Researcher: The target is a hydrogenase maturation protease from Sulfolobaceae: MDLTGPPTLAALGYLYQGDYSIPLRAMEELRREGLEVLDLSLGAFKAASLLQHVSPSILVILTAERRGKRELRLYRPGGVVSPFSTWMEISTSVKAYYMDVDTFLKVSRSLGVLPDLTLVLECEVERDEGMELSQWGKECLRMMKEKAMELLRDTSVISTTPLRDLE

The starting binder is a nanobody: QVQLVESGGGMVQPGGSLRLSCAASGFTFRQYYMSWVRRAPGKGPEWVSTIGGITGSTDYADSVKGRFTISRDNAKNTLYLQMNSLKPEDTALYYCAKGGYGEDGYYDYWGQGTQVTVSS

Here is the predicted structure of the unmutated complex.
């Protein structure tokens, strides 16, 4: 049941970092098909400002992270495992070139800009450097685009999508 | 089915103004960039302007920047183009388009177009 209307797609990824670039490539390809996809990869403060301005009812974040299992994952952000770890991660990530997915989600929630109805569509990262995707990364990019389009048409899956605690 | 119906064209003198409208249906309007594309007599399509539904961001061809304003009303599924300071070279069939972005976009769906004629 779609209680809040269609979702807003967003991408969190990083160029020149191998498979971490999958979400940005998905964003570009979806944009060429006419879909507006928000870019959350331009720094934590810019991303928070964009989310606050748009205030989406349902948010789908396209992203990539190394979790140790080759798969495309769909989950909702769960509880925070370690508040002290979160503070240290925030301090480090604000100063760094990039922010990992868990830190981004924690920061966004803490700032009150992460919608309650947030889905994360996440490719496993195998290659983490250079300009090229791994063979898995290319396959996952294709699957990510397909799943994103599916979610745009039907968000009923939110009610059965598992929670994943933020580390 | 995607349907795009343009209206608001007509004849106007140089320096005049017109406001075009496009009624959209058959898709989730807010999620898509929407564009105006025009075709002058004997010429191929020329991108005019694009607007995002979520952020409201706009982009314009250099030839119309400062004179044309694109807008949309997501509640009414309607796209608009306010054309001011019209010139004879703006004479064209104006189309509402979906499925692309900007000058390099590949546009899947077009309406029938609305004619704009700028002449003395």
């Amino acid at each position: 049941m779609d209680l809040t209307g269609p979702p807003t797609l967003a991408a969190l990824g990083y160029l020149y970092q191998g498979d971490y670039s999958i979400p940005l490539r998905a964003m570009e390809e979806l944009r060429r098909e006419g879909l507006e996809v928000l870019d959350l990869s331009l720094g934590a403060f810019k991303a928070a400002s964009l989310l606050q301005h748009v205030s989406p009812s349902i948010l789908v974040i396209l992203t990539a992270e190394r979790r140790g299992k080759r798969e495309l994952r769909l989950y909702r952000p769960g509880g925070v495992v370690s508040p002290f770890s979160t503070w240290m991660e925030i301090s480090t990530s604000v100063k760094a070139y990039y922010m990992d997915v868990d830190t981004f989600l924690k920061v966004s929630r803490s700032l009150g800009v992460l919608p309650d109805l947030t889905l994360v569509l996440e490719c496993e990262v195998e290659r983490d450097e250079g300009m090229e995707l791994s063979q898995w990364g290319k396959e996952c990019l294709r699957m990510m685009k397909e799943k994103a389009m599916e979610l745009l048409r039907d968000t009923s899956v939110i009610s059965t999508t598992p929670l994943r605690d933020l580390e | 089915q995607v349907q795009l119906v343009e209206s608001g064209g007509g004849m106007v003198q140089p320096g005049g103004s017109l406001r075009l409208s496009c009624a959209a249906s058959g898709f989730t309007f807010r999620q898509y960039y929407m564009s105006w594309v025009r075709r002058a007599p004997g010429k191929g399509p020329e991108w005019v302007s694009t607007i995002g539904g979520i952020t409201g961001s706009t982009d314009y061809a250099d030839s119309v920047k400062g004179r044309f304003t694109i807008s949309r009303d997501n509640a009414k599924n309607t796209l608009y183009l306010q054309m001011n300071s019209l010139k004879p070279e703006d004479t064209a069939l104006y189309y509402c388009a979906k499925g692309g972005y900007g000058e390099d976009g590949y546009y899947d769906y077009w309406g029938q177009g609305t004619q704009v004629t700028v002449s003395s």

How does it sit?

Modeller: Numbered sequentially along each chain, its CDR1 lies against two target loops. Binder Thr28 and Gln31 rest on target Pro6, while Tyr32 and Tyr33 cover target Gly34 and Leu35. In CDR2, Gly53, Ile54 and Thr55 hydrogen-bond to target Glu36. All structures and binding effects here are computed, not measured, and may be mistaken.

Researcher: With that as the reference, is mutating binder glutamine 31 to aspartate worth pursuing?

Modeller: No, it is predicted to bind worse. The backbone bond to target Glu36 survives, but this residue loses its contact with target Pro6 and its hydrogen bond to the Pro7 backbone. Aspartate's side chain lacks a hydrogen-bond donor, which may contribute.

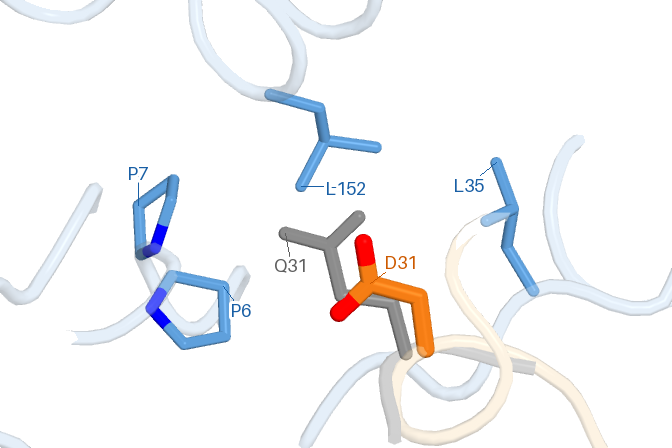
Glutamine 31 (gray) to aspartate (orange), with target Pro6, Pro7, Leu35 and Leu152 in blue. Dashes in these pictures mark polar contacts in a single prediction; some don't hold up in repeat predictions, and the text doesn't count them.

Researcher: Tyrosine 32 to threonine: keep or toss?

Modeller: Toss; predicted binding falls sharply, with no reliable placement on the target. Threonine is probably too short to replace the ring lying over target Gly34 and Leu35.

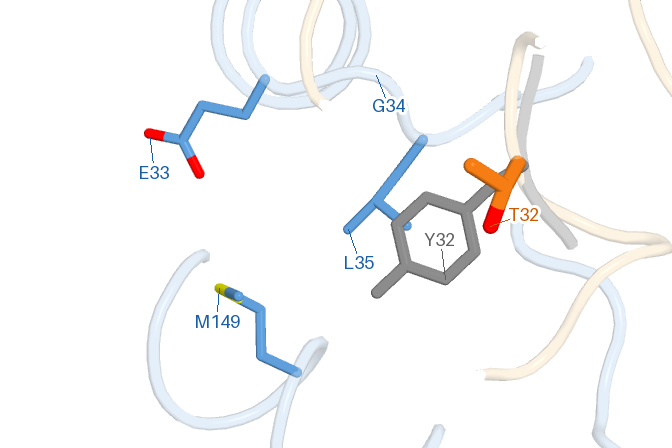
Tyrosine 32 to threonine, near target Gly34 and Leu35.

Researcher: Which way does glycine 52 to threonine push binding?

Modeller: Far downward in the prediction, and the binding mode becomes uncertain. The glycine only grazes target Glu36, but a side chain here might disturb the neighbouring CDR2 residues that hold it.

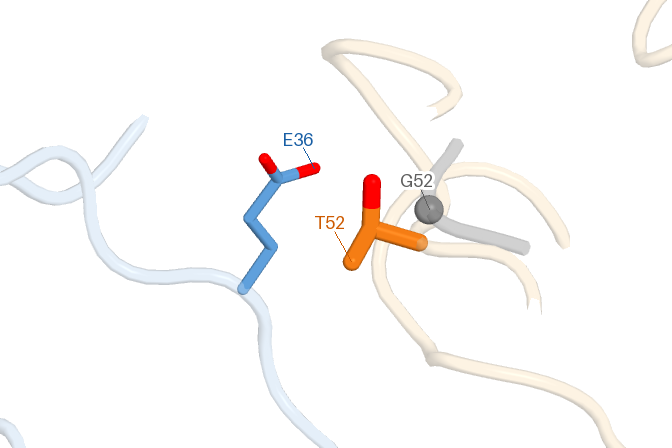
Glycine 52 to threonine, near target Glu36.

Researcher: Is the glutamine 31 to isoleucine variant worth pursuing?

Modeller: Not for binding, which is predicted to be about the same. Isoleucine gives up the hydrogen bond to target Pro7 but touches target Leu35 and Leu152 as well as Pro6, plausibly an even trade. Glutamine stays.

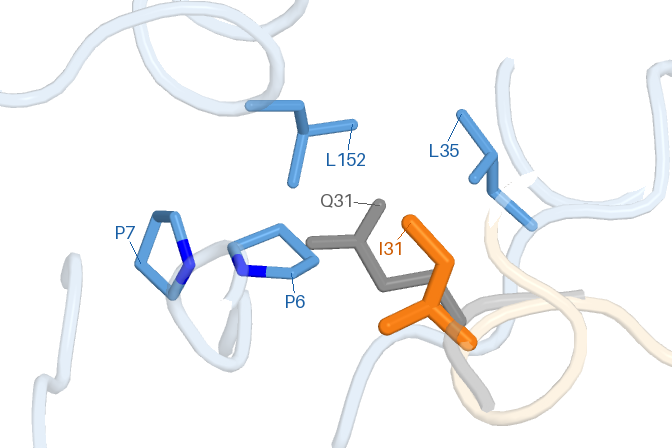
Glutamine 31 to isoleucine, near target Pro6, Leu35 and Leu152.

Researcher: Glutamate 103 to lysine: keep or toss?

Modeller: Keep; predicted binding improves, making this the reference. Neither side chain at this CDR3 position contacts the target steadily, but binder Tyr101 now leans on target Arg31. The charge reversal may act indirectly, through loop shape or longer-range electrostatics.

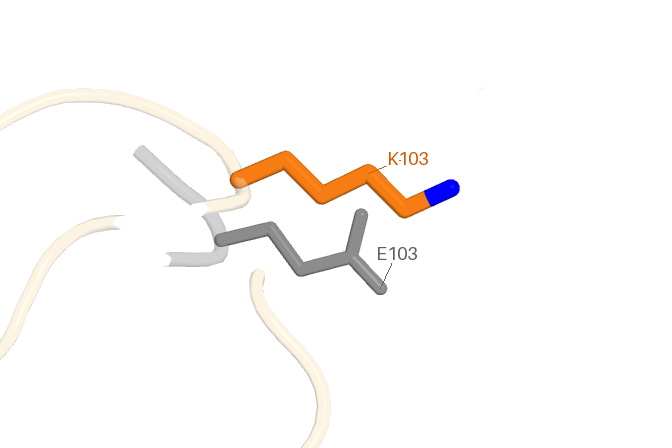
Glutamate 103 to lysine, with no target residue close enough to show.

Researcher: Where do glycine 52 to tyrosine and tyrosine 101 to arginine together take binding?

Modeller: Steeply downward, as modelled, leaving no dependable pose. Tyrosine could crowd CDR2, and arginine could repel target Arg31, where the old ring rests. Their effects cannot be separated here.

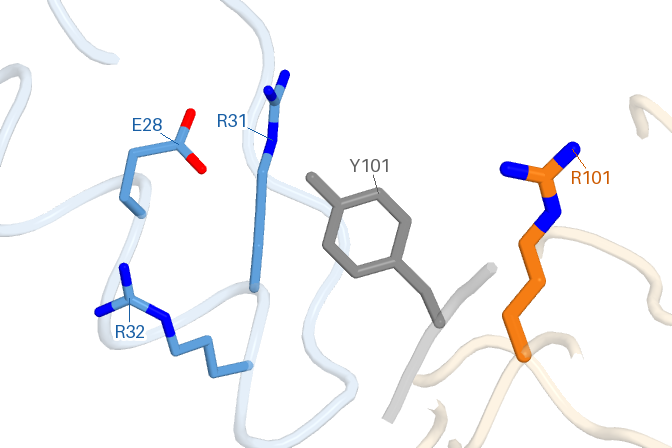
Tyrosine 101 to arginine, near target Glu28, Arg31 and Arg32.

Researcher: Is arginine 30 to leucine with tyrosine 33 to lysine worth pursuing?

Modeller: No, expected binding is far worse, and the complex has no settled arrangement. Binder Arg30 only brushes target Pro6, whereas Tyr33 in this reference spans target Arg31, Gly34, Leu35 and Glu36. Losing that ring is the likelier cause, though the pair cannot prove it.

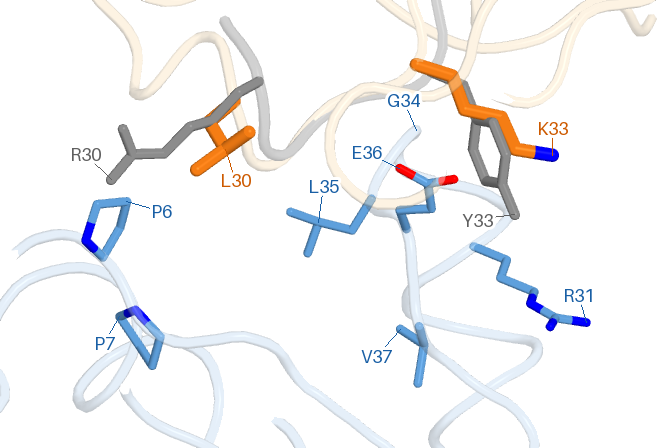
Arginine 30 to leucine and tyrosine 33 to lysine, near target Pro6, Gly34 and Glu36.

Researcher: Glutamine 31 to tyrosine plus glycine 100 to leucine: keep or toss?

Modeller: Toss; computed binding worsens. In this reference, binder Gln31 holds only its backbone bond to target Glu36. Tyrosine adds target Pro6, Pro7 and Leu152, hydrogen-bonding to the last one's backbone, and the new leucine reaches target Arg31. However, binder Tyr33 loses its packing against target Arg31 and Gly34, which may outweigh those gains.

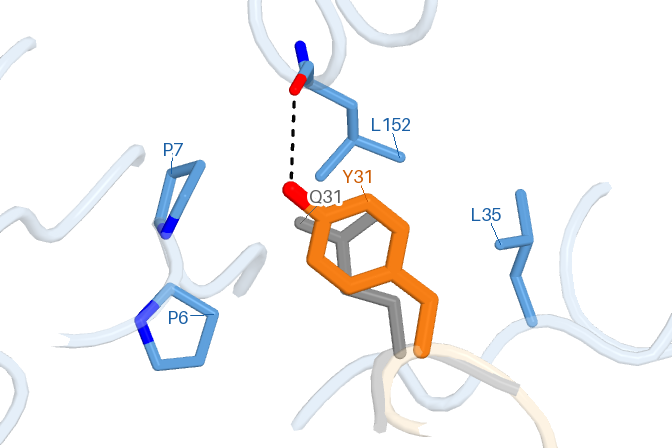
Glutamine 31 to tyrosine, near target Pro6, Pro7 and Leu152.

Researcher: In which direction does glutamine 31 to phenylalanine push binding?

Modeller: Far downward, by prediction. This ring also meets target Pro6, Pro7 and Leu152, and binder Tyr33 again leaves target Arg31. Aromatic bulk may shift CDR1, although the contacts do not explain so large a drop.

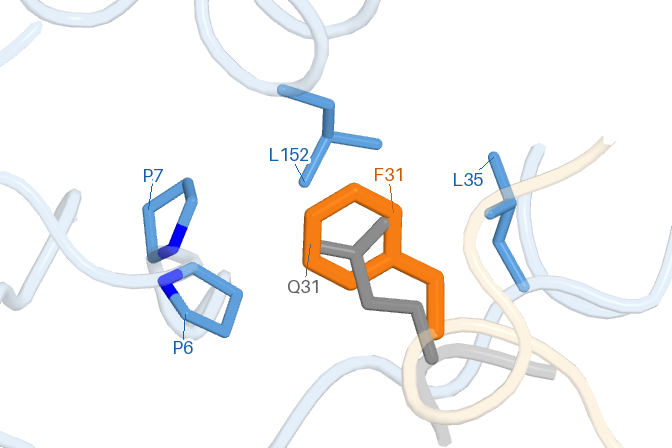
Glutamine 31 to phenylalanine, near target Pro6, Pro7 and Leu152.

Researcher: Is tyrosine 33 to proline worth pursuing?

Modeller: No, it is predicted to bind far worse, with no trustworthy pose. Proline removes the aromatic surface and the backbone NH, so it may also break this position's backbone bond to target Gly34.

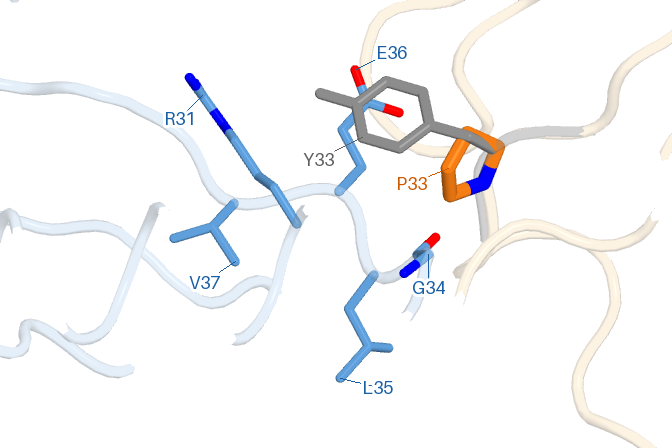
Tyrosine 33 to proline, laid onto the earlier design's pose near target Gly34, Leu35 and Glu36.

Researcher: Tyrosine 33 to glutamate: keep or toss?

Modeller: Toss; modelled binding is much weaker, and placement is again uncertain. Glutamate retains the backbone NH, which points to the missing ring as the shared problem. Its charge may also repel target Glu36.

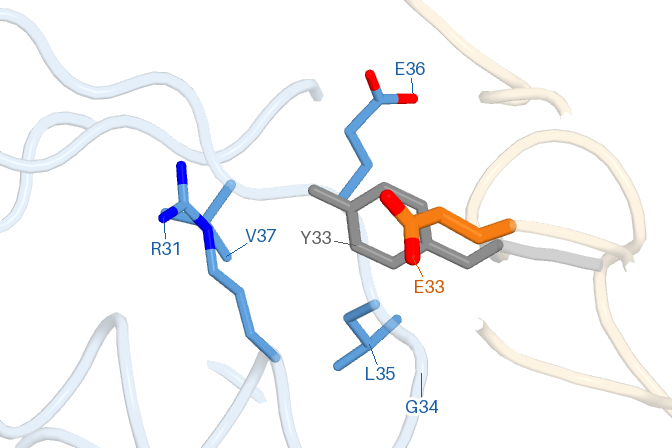
Tyrosine 33 to glutamate, near target Arg31, Gly34 and Glu36.

Researcher: Which way does tyrosine 101 to aspartate move binding?

Modeller: Sharply downward in the prediction. Aspartate still touches target Arg31 but sits near target Glu28, where like charges probably repel. Binder Tyr33 also loses contact with that arginine.

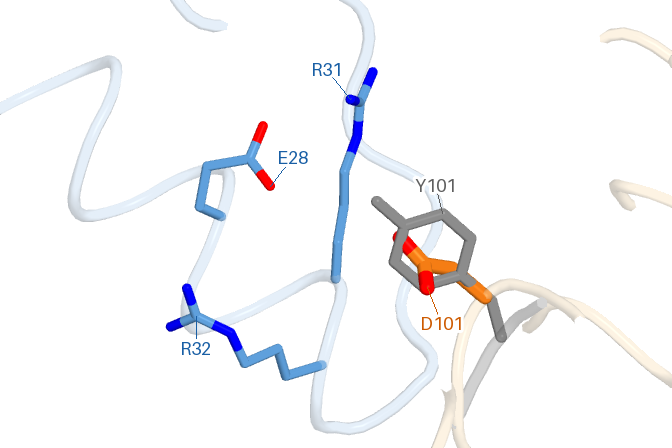
Tyrosine 101 to aspartate, near target Glu28 and Arg31.

Researcher: Is tyrosine 101 to glutamate worth pursuing?

Modeller: No, predicted binding is worse. Glutamate finds no lasting contact, and binder Tyr33 stops packing against target Arg31 and Gly34. That arginine seems better served by a ring than by an opposite charge.

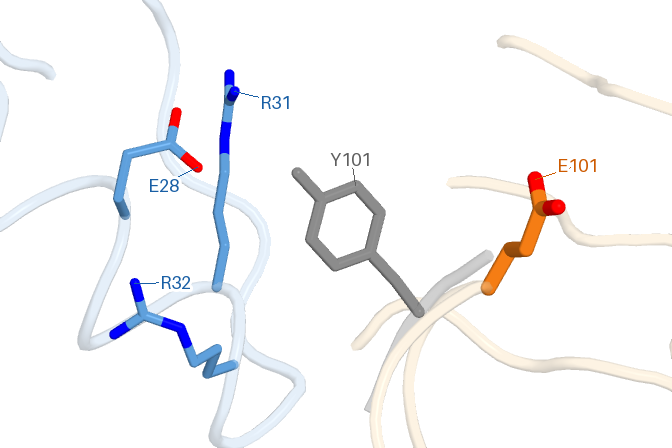
Tyrosine 101 to glutamate, near target Glu28 and Arg31.

Researcher: Glutamine 31 to asparagine with tyrosine 106 to asparagine: keep or toss?

Modeller: Keep; computed binding improves, and both join Lys103 in the reference. Binder Asn31 regains the contact with target Pro6 and the hydrogen bond to the Pro7 backbone, so a shorter amide may fit well. Binder Tyr106 only skims target Arg32, and its replacement has no steady partner. Neither mutation can be credited alone.

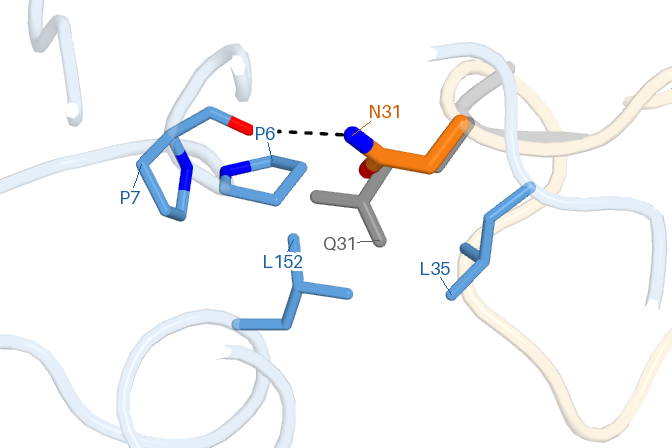
Glutamine 31 to asparagine, near target Pro6 and Pro7.

Researcher: In which direction does glycine 52 to serine push binding?

Modeller: Far downward, as predicted. Serine gains a hydrogen bond to target Glu36, but binder Thr55 loses its own bonds to that residue, and Tyr33 comes off target Leu35. Even a small side chain appears to upset this loop.

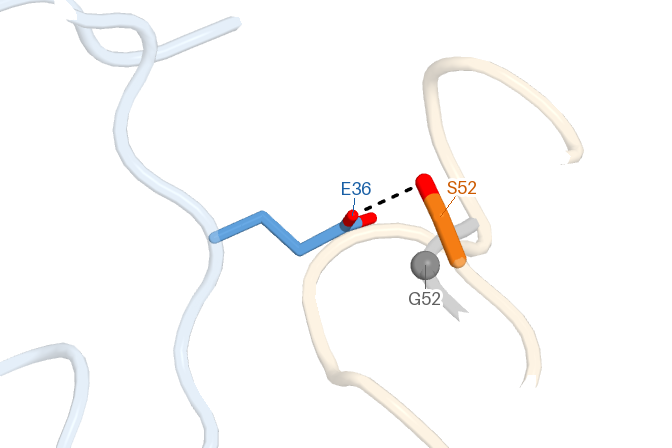
Glycine 52 to serine, near target Glu36.

Researcher: Is asparagine 31 to leucine with serine 57 to threonine worth pursuing?

Modeller: Not for binding; the prediction is about level, so the reference stands. Leucine keeps target Pro6 and the Glu36 backbone bond but drops the bond to Pro7, suggesting that one is dispensable. Binder position 57 goes from faintly touching target Glu36 to no stable contact.

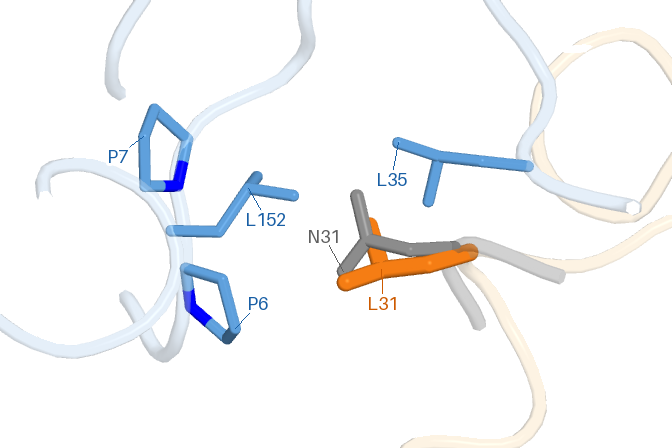
Asparagine 31 to leucine, near target Pro6 and Pro7.

Researcher: Asparagine 31 to threonine with glycine 100 to histidine: keep or toss?

Modeller: Toss; expected binding worsens greatly. Threonine loses the bond to target Pro7, and histidine merely grazes target Gly34. Binder Tyr33 and Tyr101 lose their packing on target Gly34 and Arg31, respectively. Bulk at position 100 may displace those rings, but its effect is not isolated.

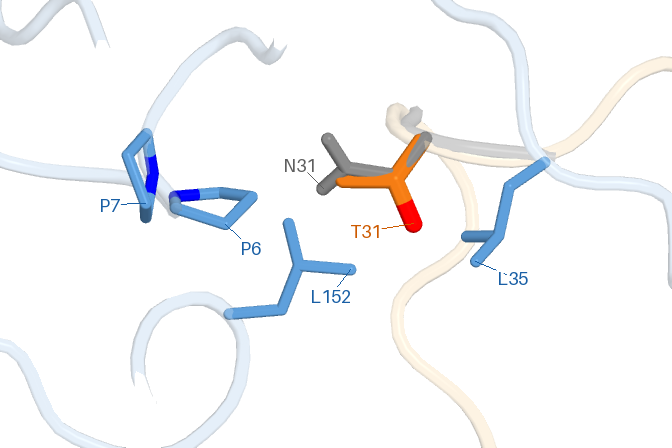
Asparagine 31 to threonine, near target Pro6 and Pro7.

Researcher: Which design comes out best overall?

Modeller: The one carrying glutamine 31 to asparagine, glutamate 103 to lysine and tyrosine 106 to asparagine, predicted to bind far better than the start, with a confidently modelled interface: QVQLVESGGGMVQPGGSLRLSCAASGFTFRNYYMSWVRRAPGKGPEWVSTIGGITGSTDYADSVKGRFTISRDNAKNTLYLQMNSLKPEDTALYYCAKGGYGKDGNYDYWGQGTQVTVSS

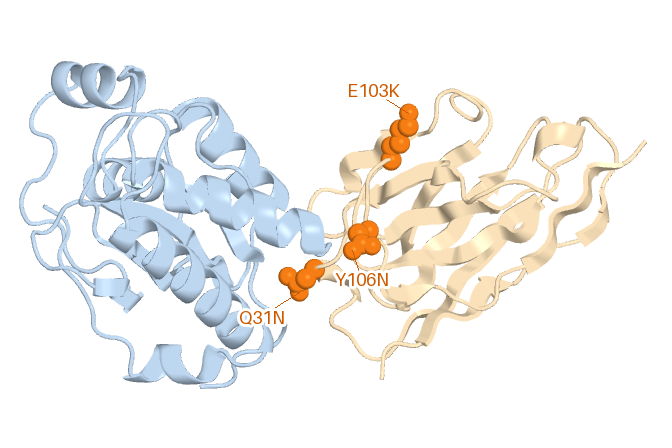
The final complex, with the target pale blue, the binder pale orange and side chains changed from the start as orange spheres.

Researcher: What does this target want from a binder?

Modeller: The predictions favor holding target Glu36 with binder Gly53, Ile54 and Thr55, preceded by glycine at 52. They favor tyrosines at binder positions 32 and 33 over target Gly34 and Leu35, and another at 101 against target Arg31. Binder position 31, beside target Pro6, suits an amide and tolerates isoleucine or leucine. Lysine is preferred to glutamate at binder 103, despite having no steady contact.

In the binder, they argue against aspartate or aromatic rings at 31, side chains at 52, acids at 101, replacing Tyr32 or Tyr33 and, less certainly, bulk at 100. A new contact is no bargain in these predictions when it comes with the loss of existing tyrosine packing or hydrogen bonds to target Glu36.